Designing a nanobody against an ArsR-type helix-turn-helix protein

The target is an HTH arsR-type domain-containing protein from Pseudomonadota.

Target sequence: MQADPLDTTYRALGDPSRRAMLQHLAHSRSLTVSELAAPLPIALPTVLKHLGVLERAHLVCRKKTGRTVMVTLAPAAMAEAMAWLERTEKFWTSRLDRLAETIPTARSPVLSPPTKESS

Starting nanobody, numbered sequentially along the chain: QVQLVESGGGLVQAGGSLRLSCAASGYLSDDYIAGWFRQAPGKEREGVAAMMLSDGLALYADSVKGRFTISRDKGKNTVYLQMDSLKPEDTATYYCAALEDEYYDDDYDHWGQGTQVTVSS

Folding the sequences together gives this model.
Amino acid sequence: MQADPLDTTYRALGDPSRRAMLQHLAHSRSLTVSELAAPLPIALPTVLKHLGVLERAHLVCRKKTGRTVMVTLAPAAMAEAMAWLERTEKFWTSRLDRLAETIPTARSPVLSPPTKESS
Amino acid sequence: QVQLVESGGGLVQAGGSLRLSCAASGYLSDDYIAGWFRQAPGKEREGVAAMMLSDGLALYADSVKGRFTISRDKGKNTVYLQMDSLKPEDTATYYCAALEDEYYDDDYDHWGQGTQVTVSS
Repeated sequence: MQADPLDTTYRALGDPSRRAMLQHLAHSRSLTVSELAAPLPIALPTVLKHLGVLERAHLVCRKKTGRTVMVTLAPAAMAEAMAWLERTEKFWTSRLDRLAETIPTARSPVLSPPTKESS
Repeated sequence: QVQLVESGGGLVQAGGSLRLSCAASGYLSDDYIAGWFRQAPGKEREGVAAMMLSDGLALYADSVKGRFTISRDKGKNTVYLQMDSLKPEDTATYYCAALEDEYYDDDYDHWGQGTQVTVSS
């Protein structure tokens, strides 16, 4: 039905040309559509397709300045995707740290594996 | 199913103008991106202009910027390329193309058969 905003963001990031467009915008902060297209080895209509995907994912914005359309980054959706990755990485790191601190030193040929207990 | 037919090509003197038409047999919804390409003898096909049909945002090759204008008449289901200040180096076969605005590959869904433009000096 409706796409999850996080899913939309990750799908938009899954293409090397779209990532290159975002990197170019990160460096230059604001570019015309023509400037954004110039370093890409893809056809003009494909550039517009990618711009549409990025815009629907709220990763870029268009801003009309006089007769010129400028493209800029829109960091809000990227921030949510980054936060999700950071939380997930911290979760895994925290569990690995706890496991390393609690590794038993006893060696027994017959000890049973631990059973999950109610708290 | 969309089929595209280009027309409006011909012979014109340098500095002159032509308007190419790309008539579509099936409805071109706002989800399409329209494009014009050209190919001169012995050259690779190159993109000339493209437009989002949803809002009219256009993109042009540097070699034609300021001289060519892509446009759409939604009622006639037709995309145009207005070519002004033509130069001999604009001589080529011009092709219309349409691409559905989706996440998938770079292949164009639909191509016309081409119309010849010849610009004499």

All structures and binding outcomes here are computed predictions, not measurements.

Variant 1. What does M52→R/Y103→P do to the starting nanobody? M52 in CDR2 packs against target L48 and L51, while Y103 in CDR3 grazes target R11. Prediction: the modelled interface is about as good as before, and the starting design remains the parent. R52 hydrogen-bonds to the target's L48 backbone and forms a salt bridge with its E55, but also nears the positive target R62, so gains and costs may cancel. P103 skims target K49, and binder Y104 settles against target R11.

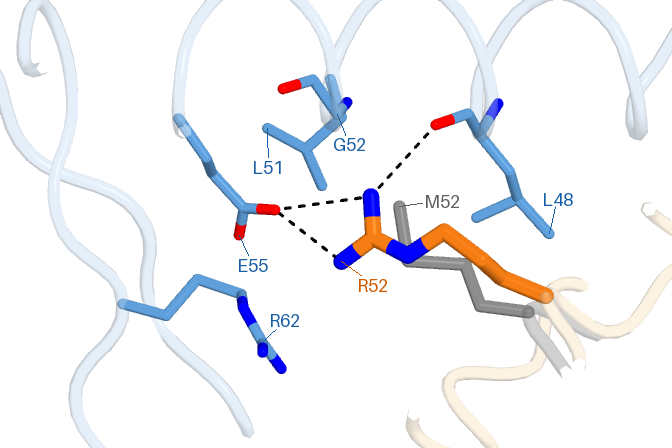
M52→R beside target L48, L51, E55 and R62, with the old side chain gray, the new one orange and target residues blue. Here and below, any dashes link polar atoms that lie close in one sampled model; the description keeps to bonds found in a majority of the models.

Variant 2. How does L99→W fare? This CDR3 leucine rests against target P45 and K49. Prediction: the variant is expected to be a much weaker binder and is dropped. No reliable complex emerges, perhaps because tryptophan's double ring is too bulky for the space.

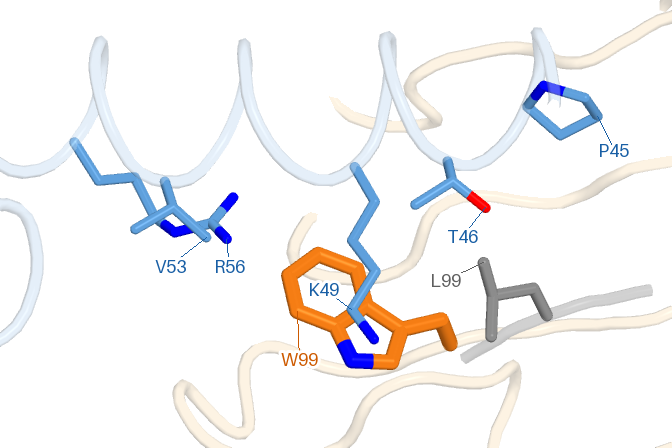
L99→W with target P45, T46 and K49.

Variant 3. What follows from I33→V/D55→E? I33 in CDR1 lies against target P45, L48 and K49, and D55 in CDR2 pairs with target R62. Prediction: the modelled interface deteriorates sharply, so the parent stays. The nanobody has no dependable placement. Both mutations are conservative, but shortening a packing side chain or lengthening a salt-bridge partner could each spoil a close fit.

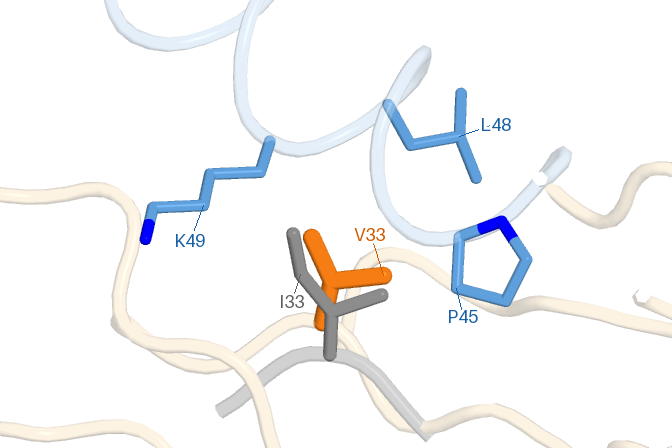
I33→V with target P45, L48 and K49.

Variant 4. What is the effect of Y108→F, at a CDR3 position with no persistent target contact? Prediction: computed affinity is essentially unchanged, and the mutation is not kept. F108 packs against target P45, a suitable nonpolar partner, but this brings no evident benefit.

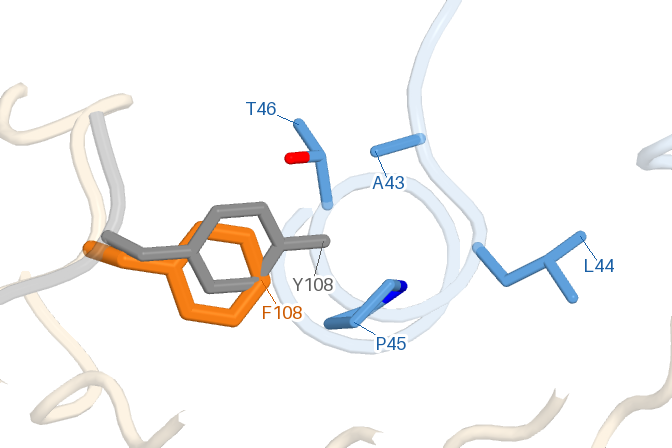
Y108→F with target A43, L44, P45 and T46.

Variant 5. What happens when L99→Y replaces the leucine touching target P45 and K49? Prediction: the variant underperforms in silico and is set aside. Y99 packs against and hydrogen-bonds to target K49, and binder Y104 reaches target R11. However, position 99 no longer packs on target P45, and binder K65 loses its hydrogen bond to target S34. With tryptophan also disfavored, the site seems better suited to leucine than to an aromatic ring.

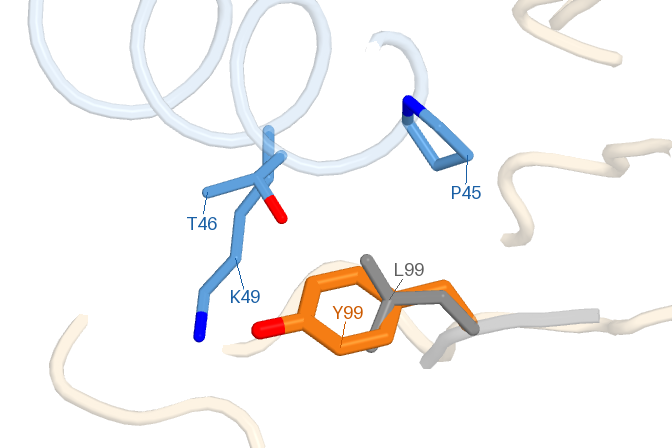
L99→Y with target P45, T46 and K49.

Variant 6. How does G35→S/D106→Y compare with the parent? G35 in CDR1 only brushes target P45, and D106 in CDR3 has no steady partner. Prediction: the modelled interface improves, making this the new parent. S35 now packs against target P45, while Y106 lightly touches target K49. Serine may fill a small gap, though its contribution cannot be separated from the tyrosine's.

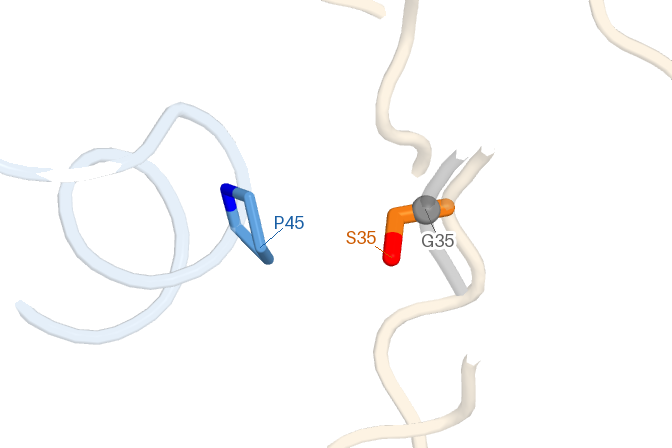
G35→S with target P45.

Variant 7. What does M52→R/E102→N do? M52 contacts target L48 and L51, and the backbone of E102 in CDR3 hydrogen-bonds to target K49. Prediction: computed affinity is higher, and both mutations are carried forward. R52 again engages the target's L48 backbone and E55 while lying near its R62, and N102 hydrogen-bonds to target K49. Arginine brought no net gain in variant 1, so the difference may come from N102 or from the other changes around it.

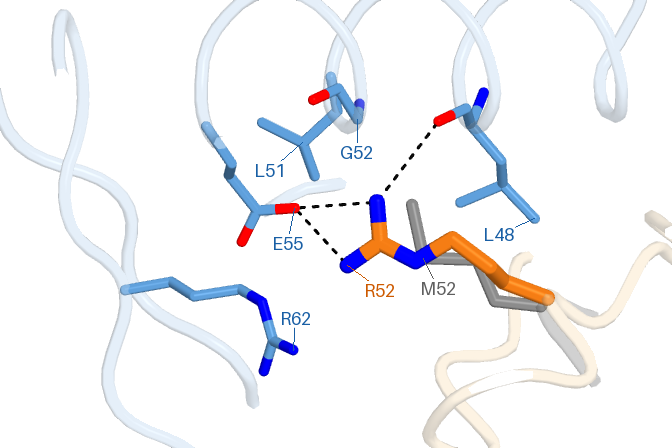
M52→R with target L48, L51, E55 and R62.

Variant 8. How does S35→N affect the position that packs against target P45? Prediction: it is expected to impair binding, so serine stays. N35 still touches P45, but the binder's framework residue F37 loses its packing against target A43 and P45. The larger side chain probably holds these surfaces apart.

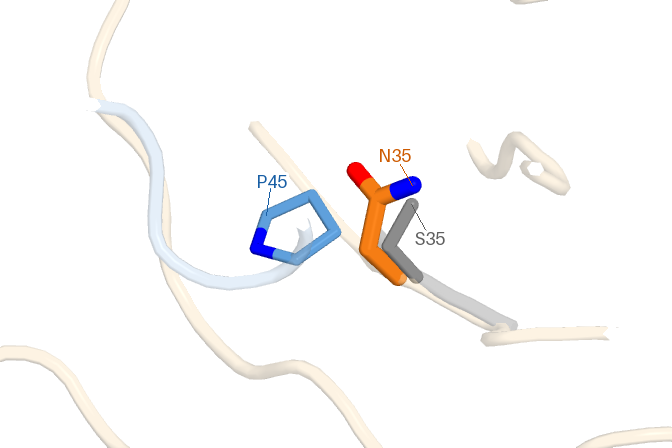
S35→N with target P45.

Variant 9. What comes of S35→M/M51→Y? S35 meets target P45, while M51 in CDR2 has only a glancing contact with target L48. Prediction: the variant underperforms badly in silico and is discarded. Its binding position is uncertain. Crowding at position 35 would agree with the asparagine result, but the tyrosine could also be responsible.

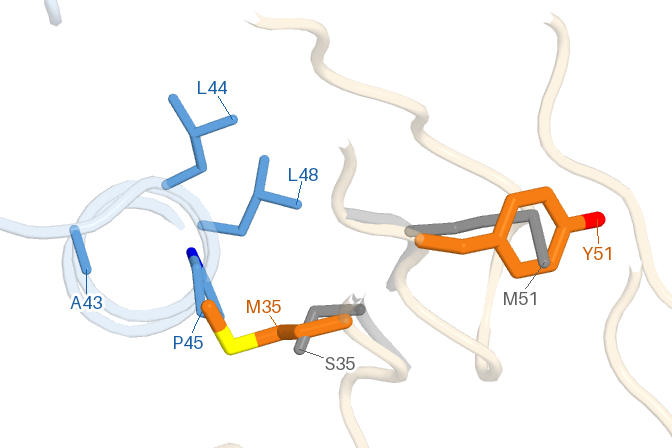
S35→M/M51→Y laid onto the parent's pose, with target A43, L44, P45 and L48.

Variant 10. What about I33→Q/G56→A? I33 packs against target P45, L48 and K49, whereas G56 in CDR2 makes no lasting contact. Prediction: computed affinity is far lower, and neither mutation is kept. No convincing complex forms. Polar glutamine may suit this largely nonpolar patch poorly, or losing glycine may strain the loop.

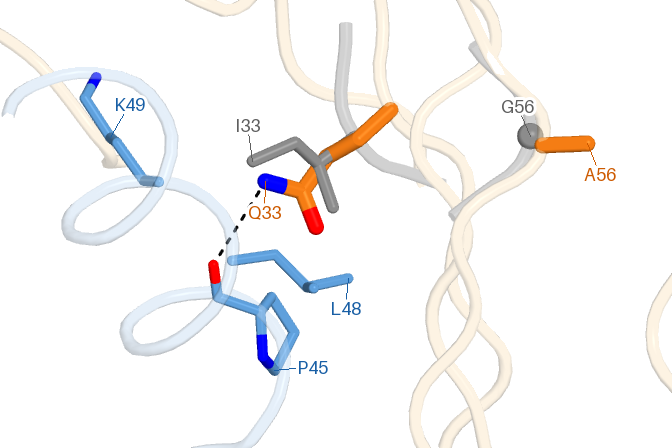
I33→Q/G56→A with target P45, L48 and K49.

Variant 11. What does D109→F do at a CDR3 position without a stable target contact? Prediction: this is expected to be a stronger binder, and it becomes the parent. F109 packs against target P45, while binder D107 gains a hydrogen bond to target T46 and a salt bridge to target K49. The phenyl ring plausibly covers more of the proline and helps position the neighboring loop.

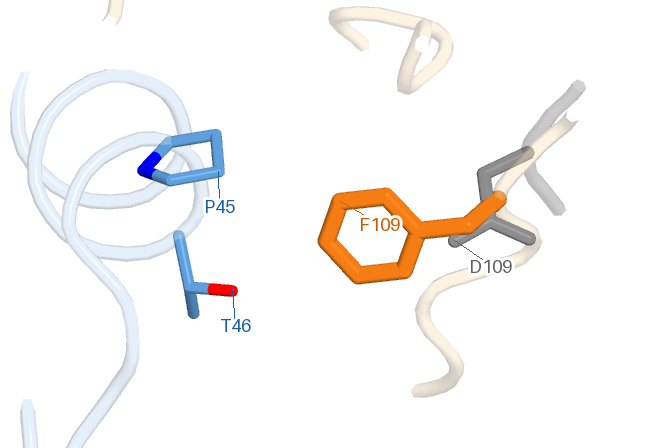
D109→F with target P45 and T46.

Variant 12. How does A50→V/D107→H fare? A50 in CDR2 sits against target L44 and P45, and D107 holds target T46 and K49. Prediction: the modelled interface deteriorates severely, leaving the parent in place. The model finds no trustworthy binding arrangement. Valine may crowd a tight spot and histidine removes a charge suited to lysine, so either could contribute.

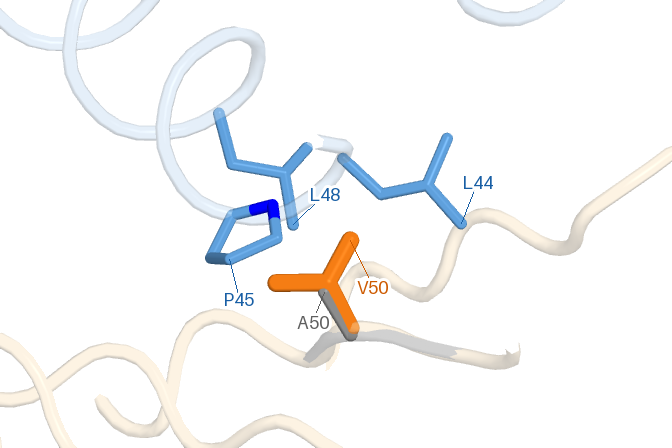
A50→V laid onto the parent's pose, with target L44, P45 and L48.

Variant 13. What results from S35→P/L57→Y? S35 touches target P45, and L57 in CDR2 nestles against target V33, L48 and R62. Prediction: the pair is expected to impair binding greatly and is not retained. The complex cannot be modelled with confidence. Proline might distort the binder's backbone, or tyrosine might overfill the leucine's site.

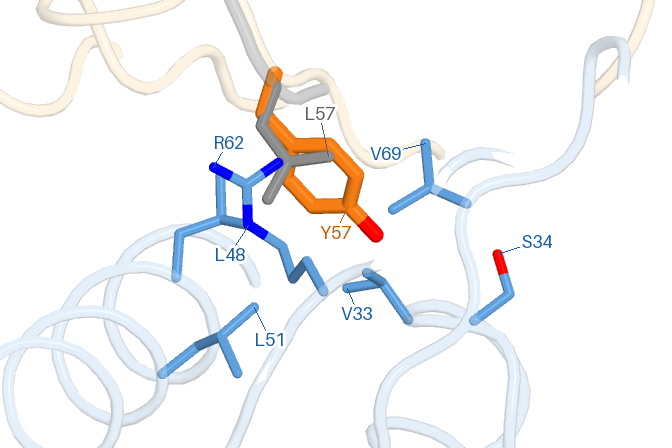
L57→Y laid onto the parent's pose, with target V33, L48, R62 and V69.

Variant 14. What changes with R52→T/Y103→K? R52 bonds to the target's L48 backbone and E55, close to its R62, while Y103 now packs against target R11 and V53. Prediction: the variant performs about as well as the parent in silico and does not replace it. T52 packs on target L48, K103 has no steady contact, and binder N102 loses its hydrogen bond to target K49. Relief of the repulsion from target R62 may offset these losses.

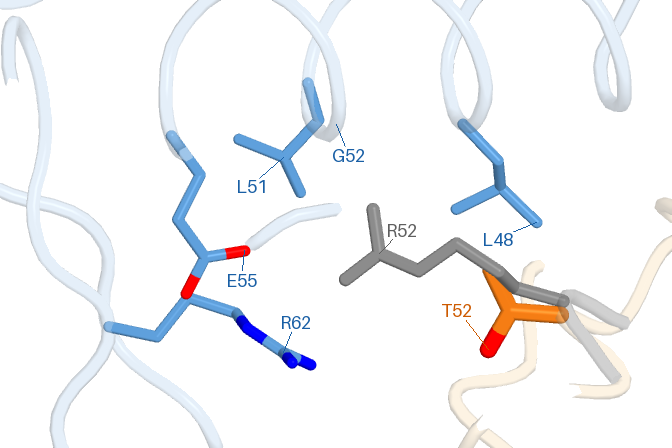
R52→T with target L48, L51, E55 and R62.

Variant 15. What does Y103→D/Y106→D do? Y103 lies against target R11 and V53, and the backbone of Y106 hydrogen-bonds to target K49. Prediction: the modelled interface improves, and this variant takes over as parent. D103 forms a salt bridge with target R56, and the restored D106 forms one with target K49. Binder N102 gains a backbone hydrogen bond to target R56, although binder D107 loses its bond to target T46. Acidic side chains likely complement this basic surface, but neither mutation is tested alone.

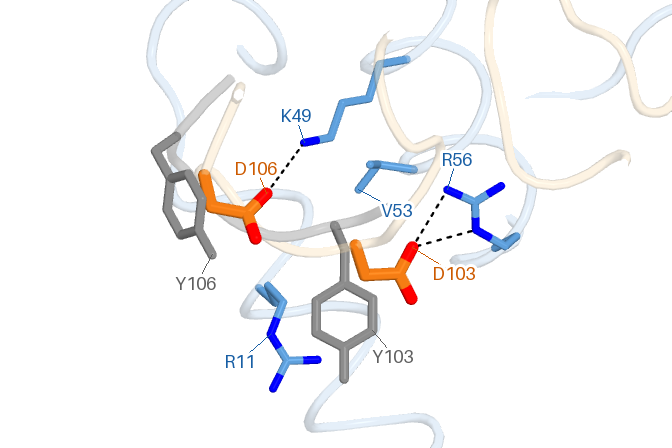
Y103→D/Y106→D with target R11, K49, V53 and R56.

Variant 16. How does S35→G/D103→P compare? S35 packs against target P45, and D103 pairs with target R56. Prediction: computed affinity is much lower, so the parent stands. G35 scarcely reaches target P45, and P103 only grazes target V53 and R56. Lost packing, the missing salt bridge or both could explain the drop.

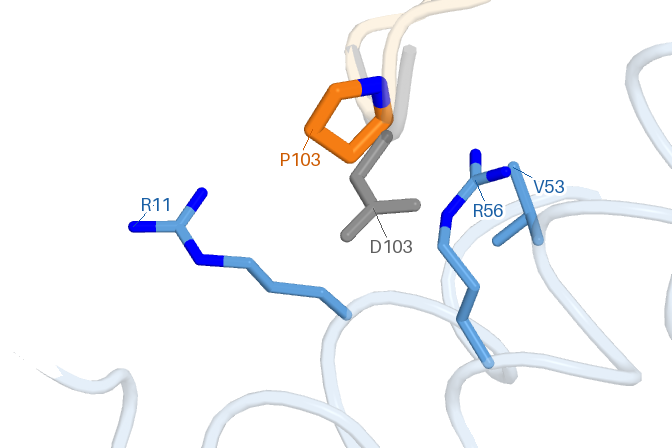
D103→P with target R11, V53 and R56.

Variant 17. What is the effect of L59→Y? This CDR2 leucine packs against target V33, S34, A37, L44, V47 and L48. Prediction: the variant is expected to be a weaker binder and is not adopted. Y59 touches the same residues, but binder L57 loses target V33, and binder D55 comes near the similarly negative target E55. The larger ring may shift CDR2 out of its preferred position.

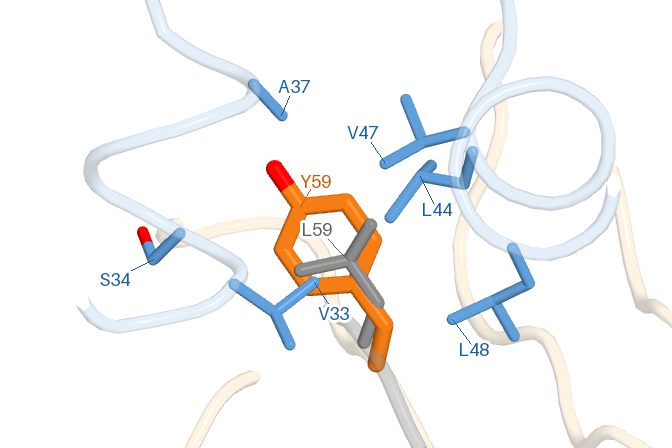
L59→Y with target V33, S34, A37, L44, V47 and L48.

The best design is variant 15, which carries G35→S/M52→R/E102→N/Y103→D/D109→F relative to the start. Its interface is modelled with confidence, and its predicted affinity is far higher than the starting nanobody's.

Final sequence: QVQLVESGGGLVQAGGSLRLSCAASGYLSDDYIASWFRQAPGKEREGVAAMRLSDGLALYADSVKGRFTISRDKGKNTVYLQMDSLKPEDTATYYCAALEDNDYDDDYFHWGQGTQVTVSS

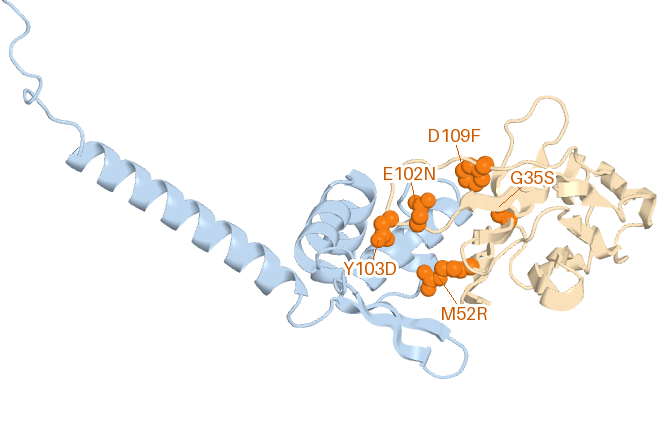
The final complex, with the target pale blue, the binder pale orange and side chains that differ from the start as orange spheres.

The predictions favor a close, mostly nonpolar fit around target L44, P45 and L48. Binder I33, F37, A50, L99 and F109 surround target P45, with a small serine at binder position 35. Leucines at binder positions 57 and 59 cover the neighboring patch that includes target V33 and L48.

Around this core, the predictions favor acidic side chains facing the target's basic ones. Binder D101 and D103 meet target R56, binder D106 and D107 meet target K49, and binder D55 and D105 meet target R62 and R18, respectively. Binder N102 and K65 add hydrogen bonds to target K49 and S34. Position 52 appears more tolerant, with methionine, arginine and threonine all occurring in competitive designs.

The changes to avoid, on these predictions, are aromatic rings at binder positions 59 and 99 and asparagine at 35. Other changes at 33, 35, 50, 55, 57 and 107, and proline in place of D103, call for caution, though their large predicted losses all come from paired mutations. Added bulk looks most promising where it creates a new contact beside the core, as F109 does, and least promising where side chains already fit closely.